Researcher: The site on this bacterial PIN domain protein mixes greasy helical surface with charged side chains and exposed backbone. How does a small binder cover the greasy parts without leaving polar groups stranded?

The target sequence is: MNKNKIEYLVETDILLDHLKNHSNSLSVLEKAMSSGICFTTVINSSELIYSVNSKNEKDILLSLLNALKVLGLHSRYSLYVDEYIGKVLSVRDAIICTVAKLNKLLILTDDTKKFENSGIKVLTSKDL

The starting 64-residue minibinder is: MKESESDKFSLLAVVRLYKVALKYNPEWVKKVLYYLSDDLKELLAAALSDDDDDFFFFRRILRR

This is the structural model for those sequences.
């Protein structure tokens, strides 16, 4: 039925922008969810959880994450990160690329420079 | 001393996301709706009251 929907790996910046969107205008995340299936990873959720300073912010964050499909990291992913040597700047970014590649996801972020040499297709707010 | 309002997380932004999710990806979201906090359930119910289809769906899930 919806076999041809876009499947997004939603980067931390897009999640954070949504959480801080106090306006009634549509966020990038809302547009992505209306057009496809939104995943993120335990790296992204961990970055956000590690940064919150109060129980109230944590509860709001966890409620957001429950609306997404949060992917775990397969034990073998470290064996693929060397494909991204010289193409991304950090092991963190290489692992994100590995998740995207092996799960056939498009990376959704406004920080396109991080992944422009990765070979992974990247979508931004301008593409939605 | 200083607290940027733009840095705080918006519960209403999460409510808006669940409204979108129910409309476009309902099968996944239905699995988690029963476990939402009471505050989020109440805000989501209020946000759906302006849409008869979503309103009746949400009430059925919560009332059994």
């Amino acid at each position: 039925m919806n076999k041809n929907k876009i499947e997004y790996l939603v980067e931390t910046d897009i999640l954070l922008d949504h959480l801080k969107n106090h306006s009634n205008s549509l966020s990038v995340l809302e547009k992505a969810m209306s057009s496809g299936i939104c995943f993120t990873t335990v790296i992204n959720s961990s970055e956000l959880i590690y940064s919150v300073n109060s129980k109230n912010e944590k509860d709001i964050l966890l409620s957001l994450l429950n609306a997404l499909k949060v992917l775990g990291l397969h034990s073998r992913y470290s064996l693929y990160v060397d494909e991204y040597i010289g193409k991304v700047l950090s092991v963190r970014d290489a692992i994100i690329c590995t998740v995207a590649k092996l799960n056939k996801l498009l990376i959704l972020t406004d920080d396109t420079k991080k992944f422009e040499n990765s070979g992974i297709k990247v979508l931004t707010s301008k593409d939605l | 001393m200083k607290e940027s309002e733009s840095d705080k997380f918006s519960l209403l932004a999460v409510v808006r996301l669940y409204k979108v999710a129910l409309k476009y990806n309902p099968e996944w979201v239905k699995k988690v709706l029963y476990y939402l906090s009471d505050d989020l359930k109440e805000l989501l119910a209020a946000a759906l009251s302006d849409d008869d289809d979503d309103f009746f769906f949400f009430r059925r899930i919560l009332r059994r």

Modeller: Every structure and binding outcome here is a prediction, with no experimental affinity measurement behind it. The binder starts with a loop across target Leu19 and His22, and its first helix lies along target Met33, Leu64 and Ala67. All replacements are in the binder, and each mutant is built from the running best and compared with it.

Researcher: What happens with Lys8 to Arg, Phe9 to Arg and Leu17 to Ile?

Modeller: This mutant is expected to be a weaker binder. Phe9 lay against a largely hydrophobic patch including target Leu16, Leu19, Ile60 and Leu61, whereas Arg9 touches only target His22. Arg8 finds no lasting partner, and Ile17 keeps the leucine's contacts. Uncovering that patch is a plausible cause, though the replacements are not separated.

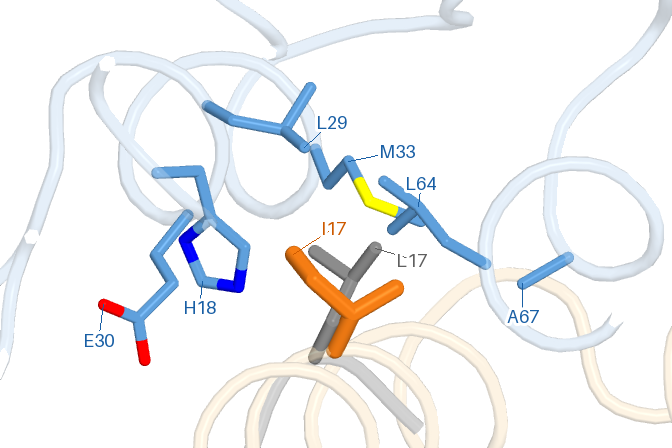
Leu17 to Ile near target His18, Leu29, Met33 and Leu64, with the old side chain gray, the new one orange and target residues blue. Each close-up shows one of several predicted models, with close polar atoms joined by dashes; the text goes by what most predictions agree on, which may be fewer bonds.

Researcher: And Arg16 to Lys, Leu17 to Glu and Val20 to Phe?

Modeller: They are predicted to impair binding severely, and no reliable binding arrangement emerges. Arg16 had a salt bridge to target Glu30, while Leu17 and Val20 both rested against target Glu30 and Met33. A carboxylate at 17 would face hydrophobic neighbours and a like charge, which may contribute.

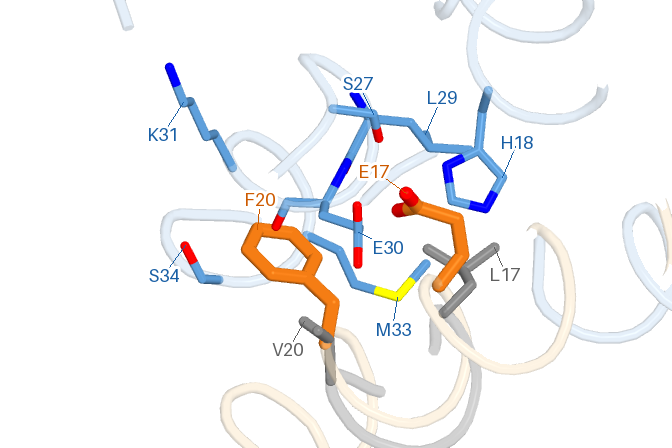
Leu17 to Glu and Val20 to Phe, laid onto the earlier pose near target His18, Glu30 and Met33.

Researcher: What about Lys8 to Arg alone?

Modeller: It is predicted to improve binding. Lys8 made a backbone hydrogen bond to target His22. Arg8 forms a salt bridge with target Glu57 and a hydrogen bond to the backbone of target Ser51, probably because its broad guanidinium group can serve both partners. This becomes the running best.

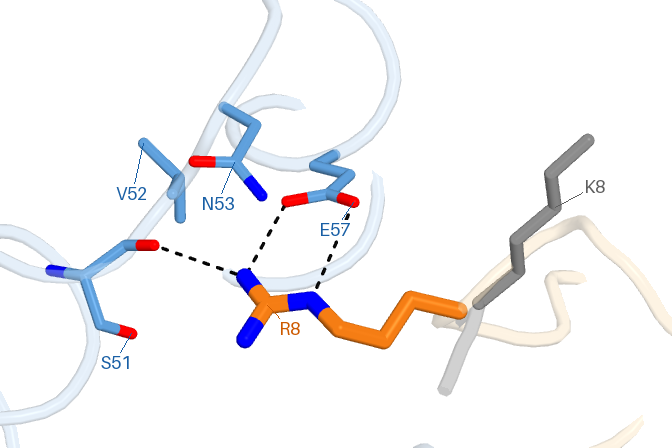
Lys8 to Arg beside target Ser51 and Glu57.

Researcher: How do Arg8 to Asn, Ser10 to Asn and Leu17 to Arg fare?

Modeller: A much weaker binder is expected, with no dependable placement on the target. Asparagine cannot supply Arg8's salt bridge, and Arg17 would bring charge among target Leu29, Met33 and Leu64. Ser10 had paired its backbone with that of target Leu19. Any of the three changes could matter.

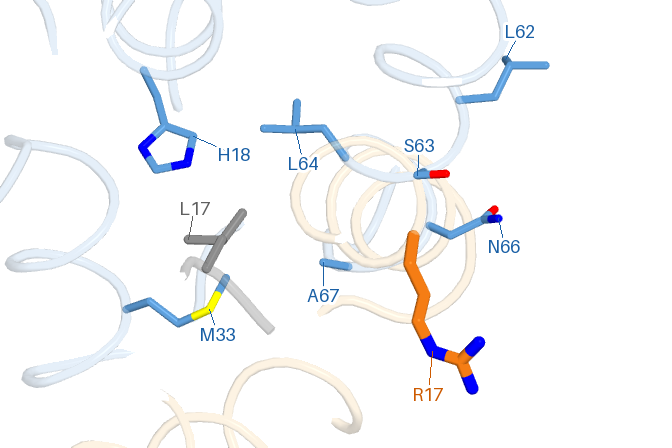
Leu17 to Arg, laid onto the earlier pose near target His18, Met33 and Leu64.

Researcher: Take Ser4 to Leu, Tyr18 to His and Asn25 to Tyr.

Modeller: The combination is predicted to destabilize the complex greatly. Binder Tyr18 hydrogen-bonded to the backbone of target Ser63 and Ala67, but the shorter histidine keeps only the Ser63 bond. Tyr25 rests on target Met33 without the asparagine's bond to its backbone, and position 4 stays marginal. Leaving backbone groups without partners may be the cost.

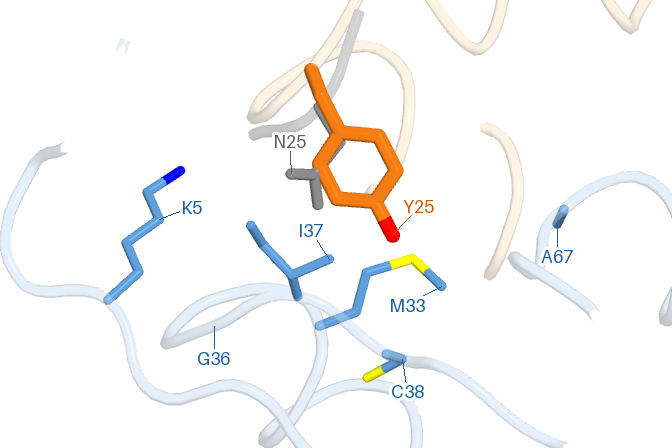
Asn25 to Tyr near target Lys5, Met33 and Gly36.

Researcher: What of Glu3 to Asp, Leu17 to Ile and Ala21 to Leu?

Modeller: This mutant is expected to be a stronger binder. Binder Leu21 reaches target Ala67 as well as Met33, which the alanine already touched. Ile17 preserves the leucine's contacts, while Asp3 gives up a hydrogen bond to target His22. Fuller hydrophobic coverage could explain the gain, but no replacement is isolated. All three enter the running best.

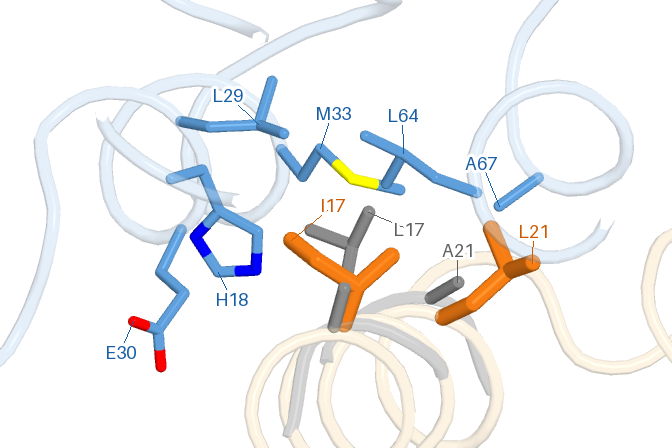
Leu17 to Ile and Ala21 to Leu near target Leu29, Met33, Leu64 and Ala67.

Researcher: And Ser10 to His, Val14 to Phe and Val20 to Met?

Modeller: They are predicted to be highly deleterious. The binder shifts, and His10 lies against target Glu57 and Ile60, without the serine's backbone pairing to target Leu19. Phe14 still meets target Ser63 and Leu64, and Met20 keeps the valine's neighbours. The added bulk may push the loop out of register.

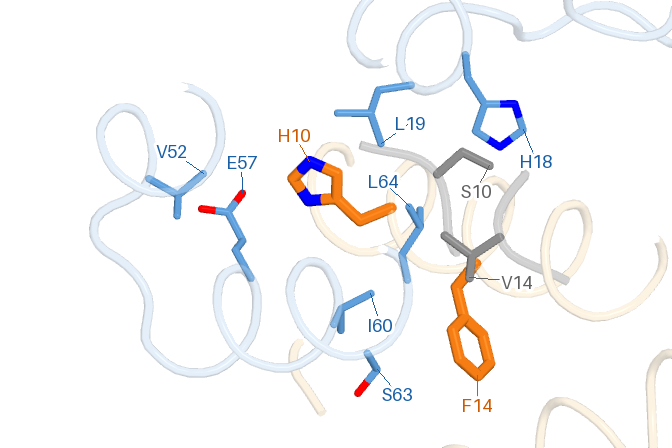
Ser10 to His and Val14 to Phe near target Leu19, Glu57, Ile60 and Leu64.

Researcher: What follows from Val14 to Thr, Arg16 to Leu and Val20 to Leu?

Modeller: Binding is predicted to be severely impaired, and the binder's position becomes uncertain. Leu16 can reproduce neither the arginine's salt bridge to target Glu30 nor its hydrogen bonds to the backbone of target Asn21 and Ser23. Thr14 would also put a hydroxyl near target Leu64. Both are plausible costs, and the share of Leu20 is unknown.

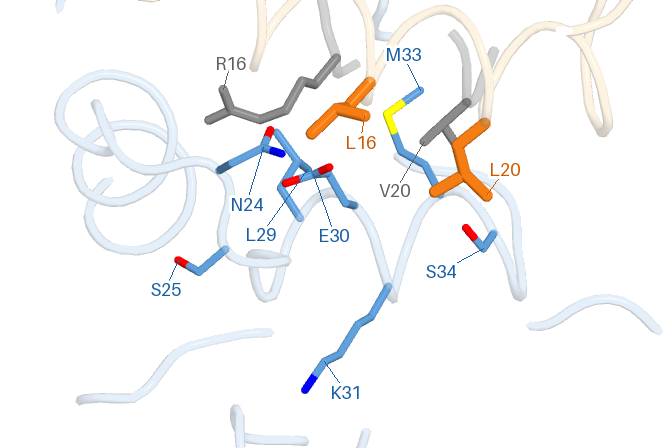
Arg16 to Leu and Val20 to Leu, laid onto the earlier pose near target Ser25, Glu30 and Met33.

Researcher: Consider Ser4 to Trp, Phe9 to His and Trp28 to Met.

Modeller: That is expected to give a far weaker binder. His9 leaves the hydrophobic patch for target His22 and a hydrogen bond to the backbone of target Leu19. Met28 lacks the tryptophan's bond to the backbone of target Asn66, and Trp4 makes no stable contact. As with arginine, a polar residue at 9 seems poorly suited to the patch.

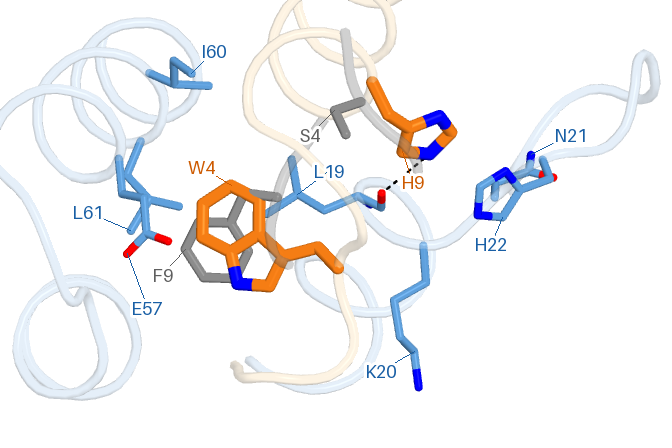
Phe9 to His and Ser4 to Trp, with the old binder laid onto the new pose near target Leu19, His22 and Ile60.

Researcher: How about Leu11 to Arg, Ala13 to Ile and Ile17 to Thr?

Modeller: These are predicted to destabilize the complex. Thr17 hydrogen-bonds to target His18 and still touches target Met33, but no longer reaches target Leu29, Glu30 or Leu64. Ile13 loses the alanine's backbone hydrogen bond to target His18, while Arg11 stays on target Ile60. The new polar bond apparently fails to offset the losses.

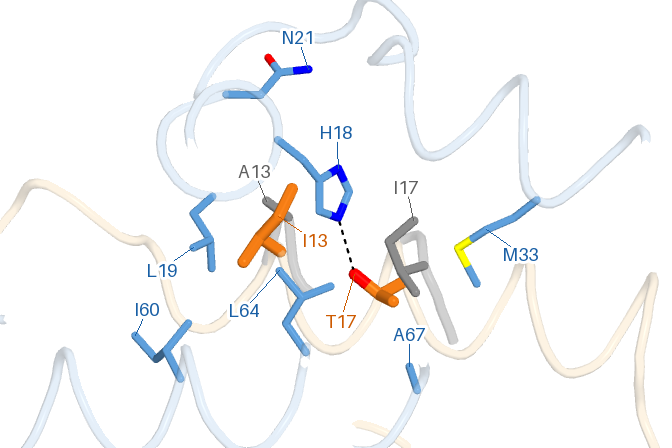
Ile17 to Thr and Ala13 to Ile near target His18, Met33 and Leu64.

Researcher: What does Leu21 to Phe do by itself?

Modeller: It is predicted to be strongly deleterious. The ring keeps target Ala67 but loses Met33. Nearby, binder Tyr18 and Trp28 lose their hydrogen bonds to the backbone of target Ala67 and Asn66, respectively. Since alanine and leucine both fit, the ring is probably too bulky and disturbs its neighbours.

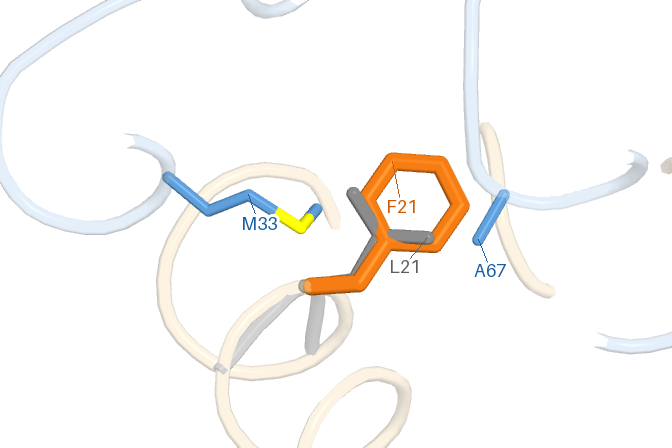
Leu21 to Phe beside target Met33 and Ala67.

Researcher: And Tyr24 to Asn?

Modeller: The replacement is predicted to be about neutral. It trades packing against target Ser34 for a hydrogen bond to the backbone of target Met33, so this position does not seem to need a ring. The running best keeps the tyrosine.

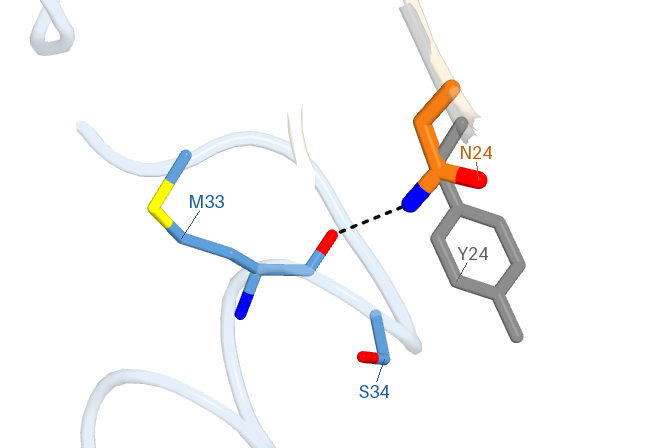
Tyr24 to Asn beside target Met33 and Ser34.

Researcher: What comes of Ser10 to Trp, Leu11 to Met and Leu21 to Phe?

Modeller: This is expected to be a much weaker binder, and no trustworthy arrangement appears. Phe21 was already unfavorable alone, so the others cannot be judged. Trp10 might crowd the backbone pairing with target Leu19, and Met11 replaces a leucine that covered target Ile60.

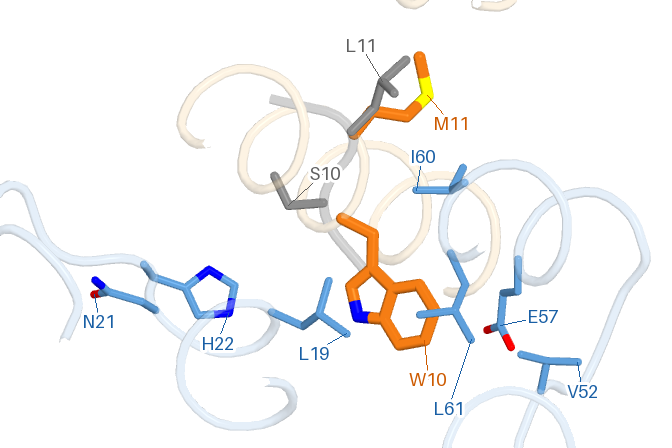
Ser10 to Trp and Leu11 to Met near target Leu19, His22 and Ile60.

Researcher: Take Phe9 to Leu, Ala13 to Asn and Trp28 to Met.

Modeller: Together they are predicted to impair binding greatly. Leu9 stays on the patch but no longer reaches target Leu16 or Leu61, and Met28 again lacks the bond to target Asn66. Asn13 adds hydrogen bonds to the backbone of target His18, Leu19 and Asn21. Such bonds partly just replace those to water, which may be why they do not compensate.

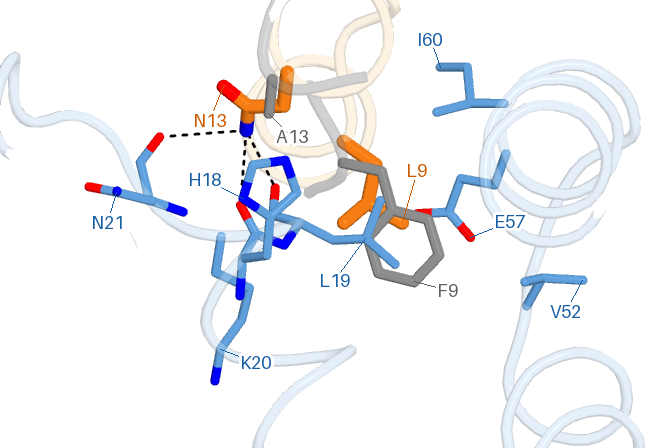
Phe9 to Leu and Ala13 to Asn near target His18, Leu19, Asn21 and Ile60.

Researcher: What about Glu5 to Trp, Ala13 to Gly and Leu21 to Tyr?

Modeller: The complex is predicted to be heavily destabilized, leaving the binder's placement unresolved. Glu5 had rested on target His22, and Ala13 on target His18. Glycine removes that methyl group and tends to loosen helices, while Tyr21 may crowd its site as phenylalanine seemed to.

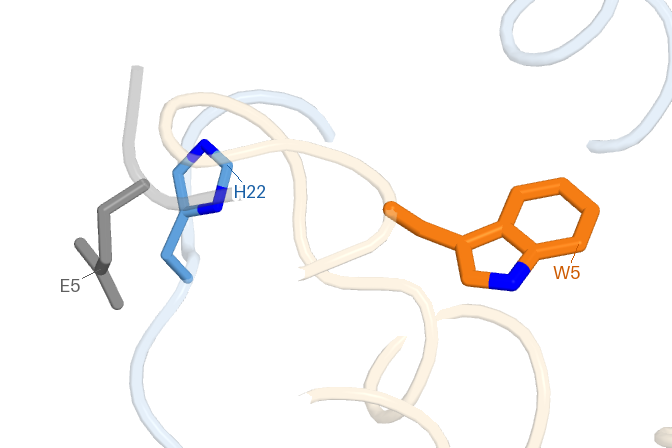
Glu5 to Trp, laid onto the earlier pose beside target His22.

Researcher: How does Leu40 to Tyr fare?

Modeller: It is expected to make a far weaker binder. Leu40, in the third helix, only grazed target Ser63, and the tyrosine sits more firmly against it. Binder Trp28 switches its hydrogen bond from the backbone of target Asn66 to that of Ala67. These contacts do not explain so large an effect.

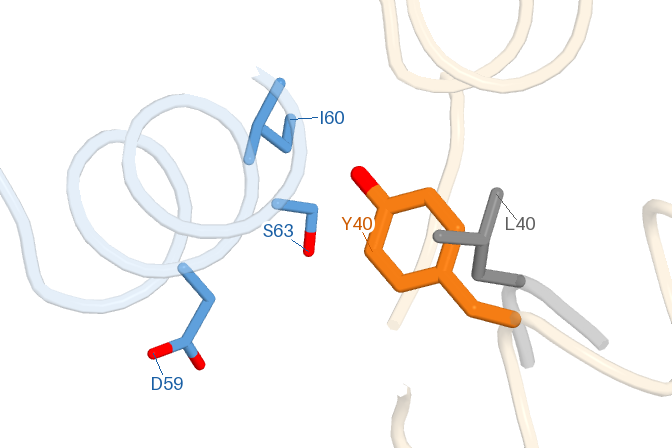
Leu40 to Tyr near target Asp59, Ile60 and Ser63.

Researcher: And Val20 to Ala, Tyr35 to Gly and Leu43 to Arg?

Modeller: The set is predicted to be very deleterious. Val20 covered target Glu30, Met33 and Ser34, whereas alanine just brushes Met33. Gly35 loses the tyrosine's faint contact with target Asn66, and Arg43 gains a hydrogen bond to target Asn56. Lost packing and a less stable second helix are both possible causes.

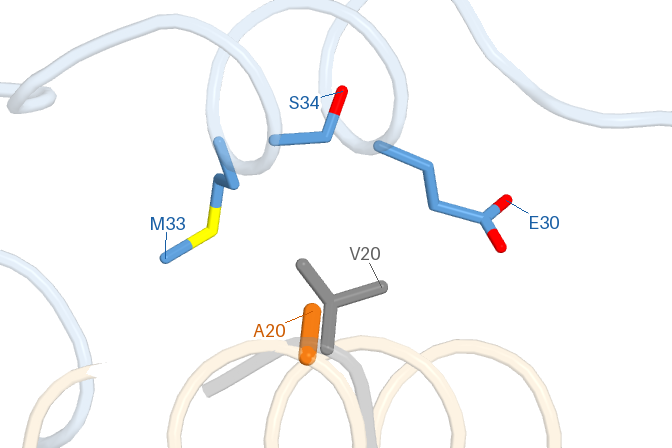
Val20 to Ala beside target Glu30, Met33 and Ser34.

Researcher: Consider Phe9 to Leu, Ile17 to Trp and Val32 to Ile.

Modeller: They are predicted to impair binding drastically, and no credible arrangement results. Leucine offers less surface to the patch Phe9 covered, and tryptophan may overfill the space between target His18, Leu29, Met33 and Leu64. Val32 had only skimmed target Asn66.

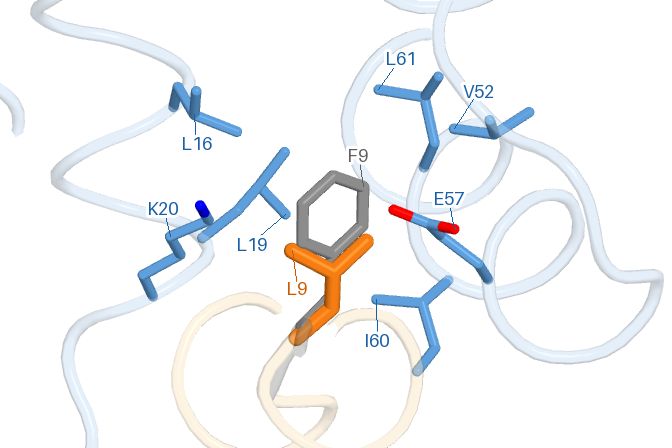
Phe9 to Leu near target Leu16, Leu19, Ile60 and Leu61.

Researcher: What happens with Val20 to Ile, Tyr24 to Lys and Lys30 to Glu?

Modeller: This mutant is predicted to stabilize the complex. Lys24 keeps the tyrosine's contact with target Ser34 and adds a hydrogen bond to its backbone. Binder Ile20 stays on target Glu30 and Met33 but leaves Ser34, and binder position 30 has no lasting target contact before or after. Binder Arg16 now also packs against target Glu30, although Leu21 loses target Met33. The new hydrogen bond may help, but the credit cannot be divided. All three are carried forward.

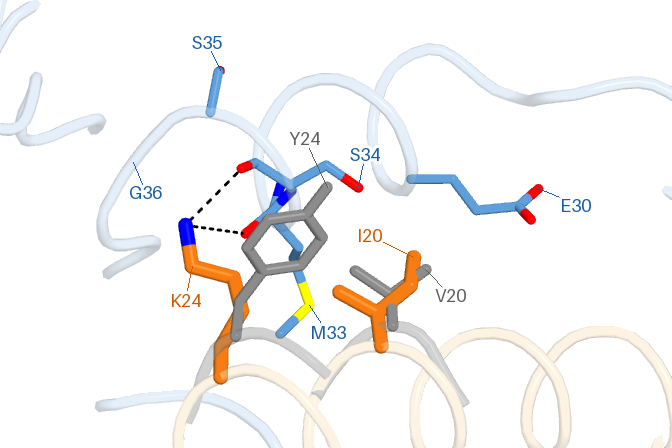
Val20 to Ile and Tyr24 to Lys near target Glu30, Met33 and Ser34.

Researcher: Which design is best overall?

Modeller: That one, which is expected to be a far stronger binder than the start, with a confidently modelled interface. It carries Asp3, Arg8, Ile17, Ile20, Leu21, Lys24 and Glu30.

Its sequence is: MKDSESDRFSLLAVVRIYKILLKKNPEWVEKVLYYLSDDLKELLAAALSDDDDDFFFFRRILRR

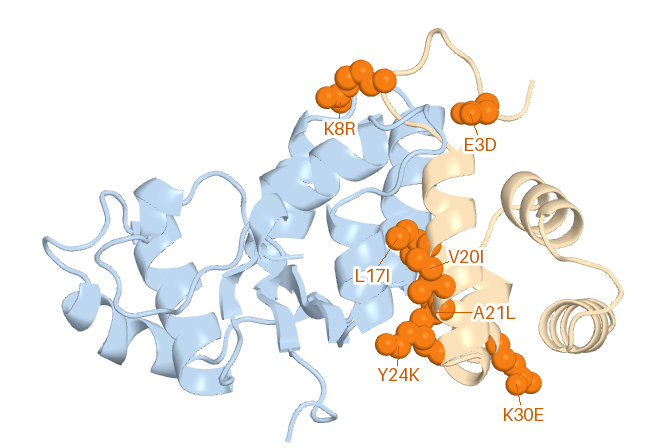
The final complex, with the target pale blue, the binder pale orange and side chains that differ from the start as orange spheres.

Researcher: So what does this target want from a binder?

Modeller: The predictions favor a fitted hydrophobic centre. Binder Phe9 covers target Leu16, Leu19, Ile60 and Leu61, while Ile or Leu at 17 sits among target Leu29, Met33 and Leu64. Aliphatic side chains of modest size at 11, 14, 20 and 21 extend that surface, and small residues at 10 and 13 accompany close backbone bonding to target Leu19 and His18.

Around the centre, they favor arginines at 8 and 16 for target Glu57 and Glu30, and hydrogen-bond donors such as Tyr18, Lys24 and Trp28 for exposed target backbone. The clearest things to avoid are Phe at 21 and Tyr at 40, each predicted to be highly deleterious alone. Polar or charged residues at 9 and 17, and large rings at 10, 14 and 17, also look unfavorable, though that evidence comes only from combined replacements.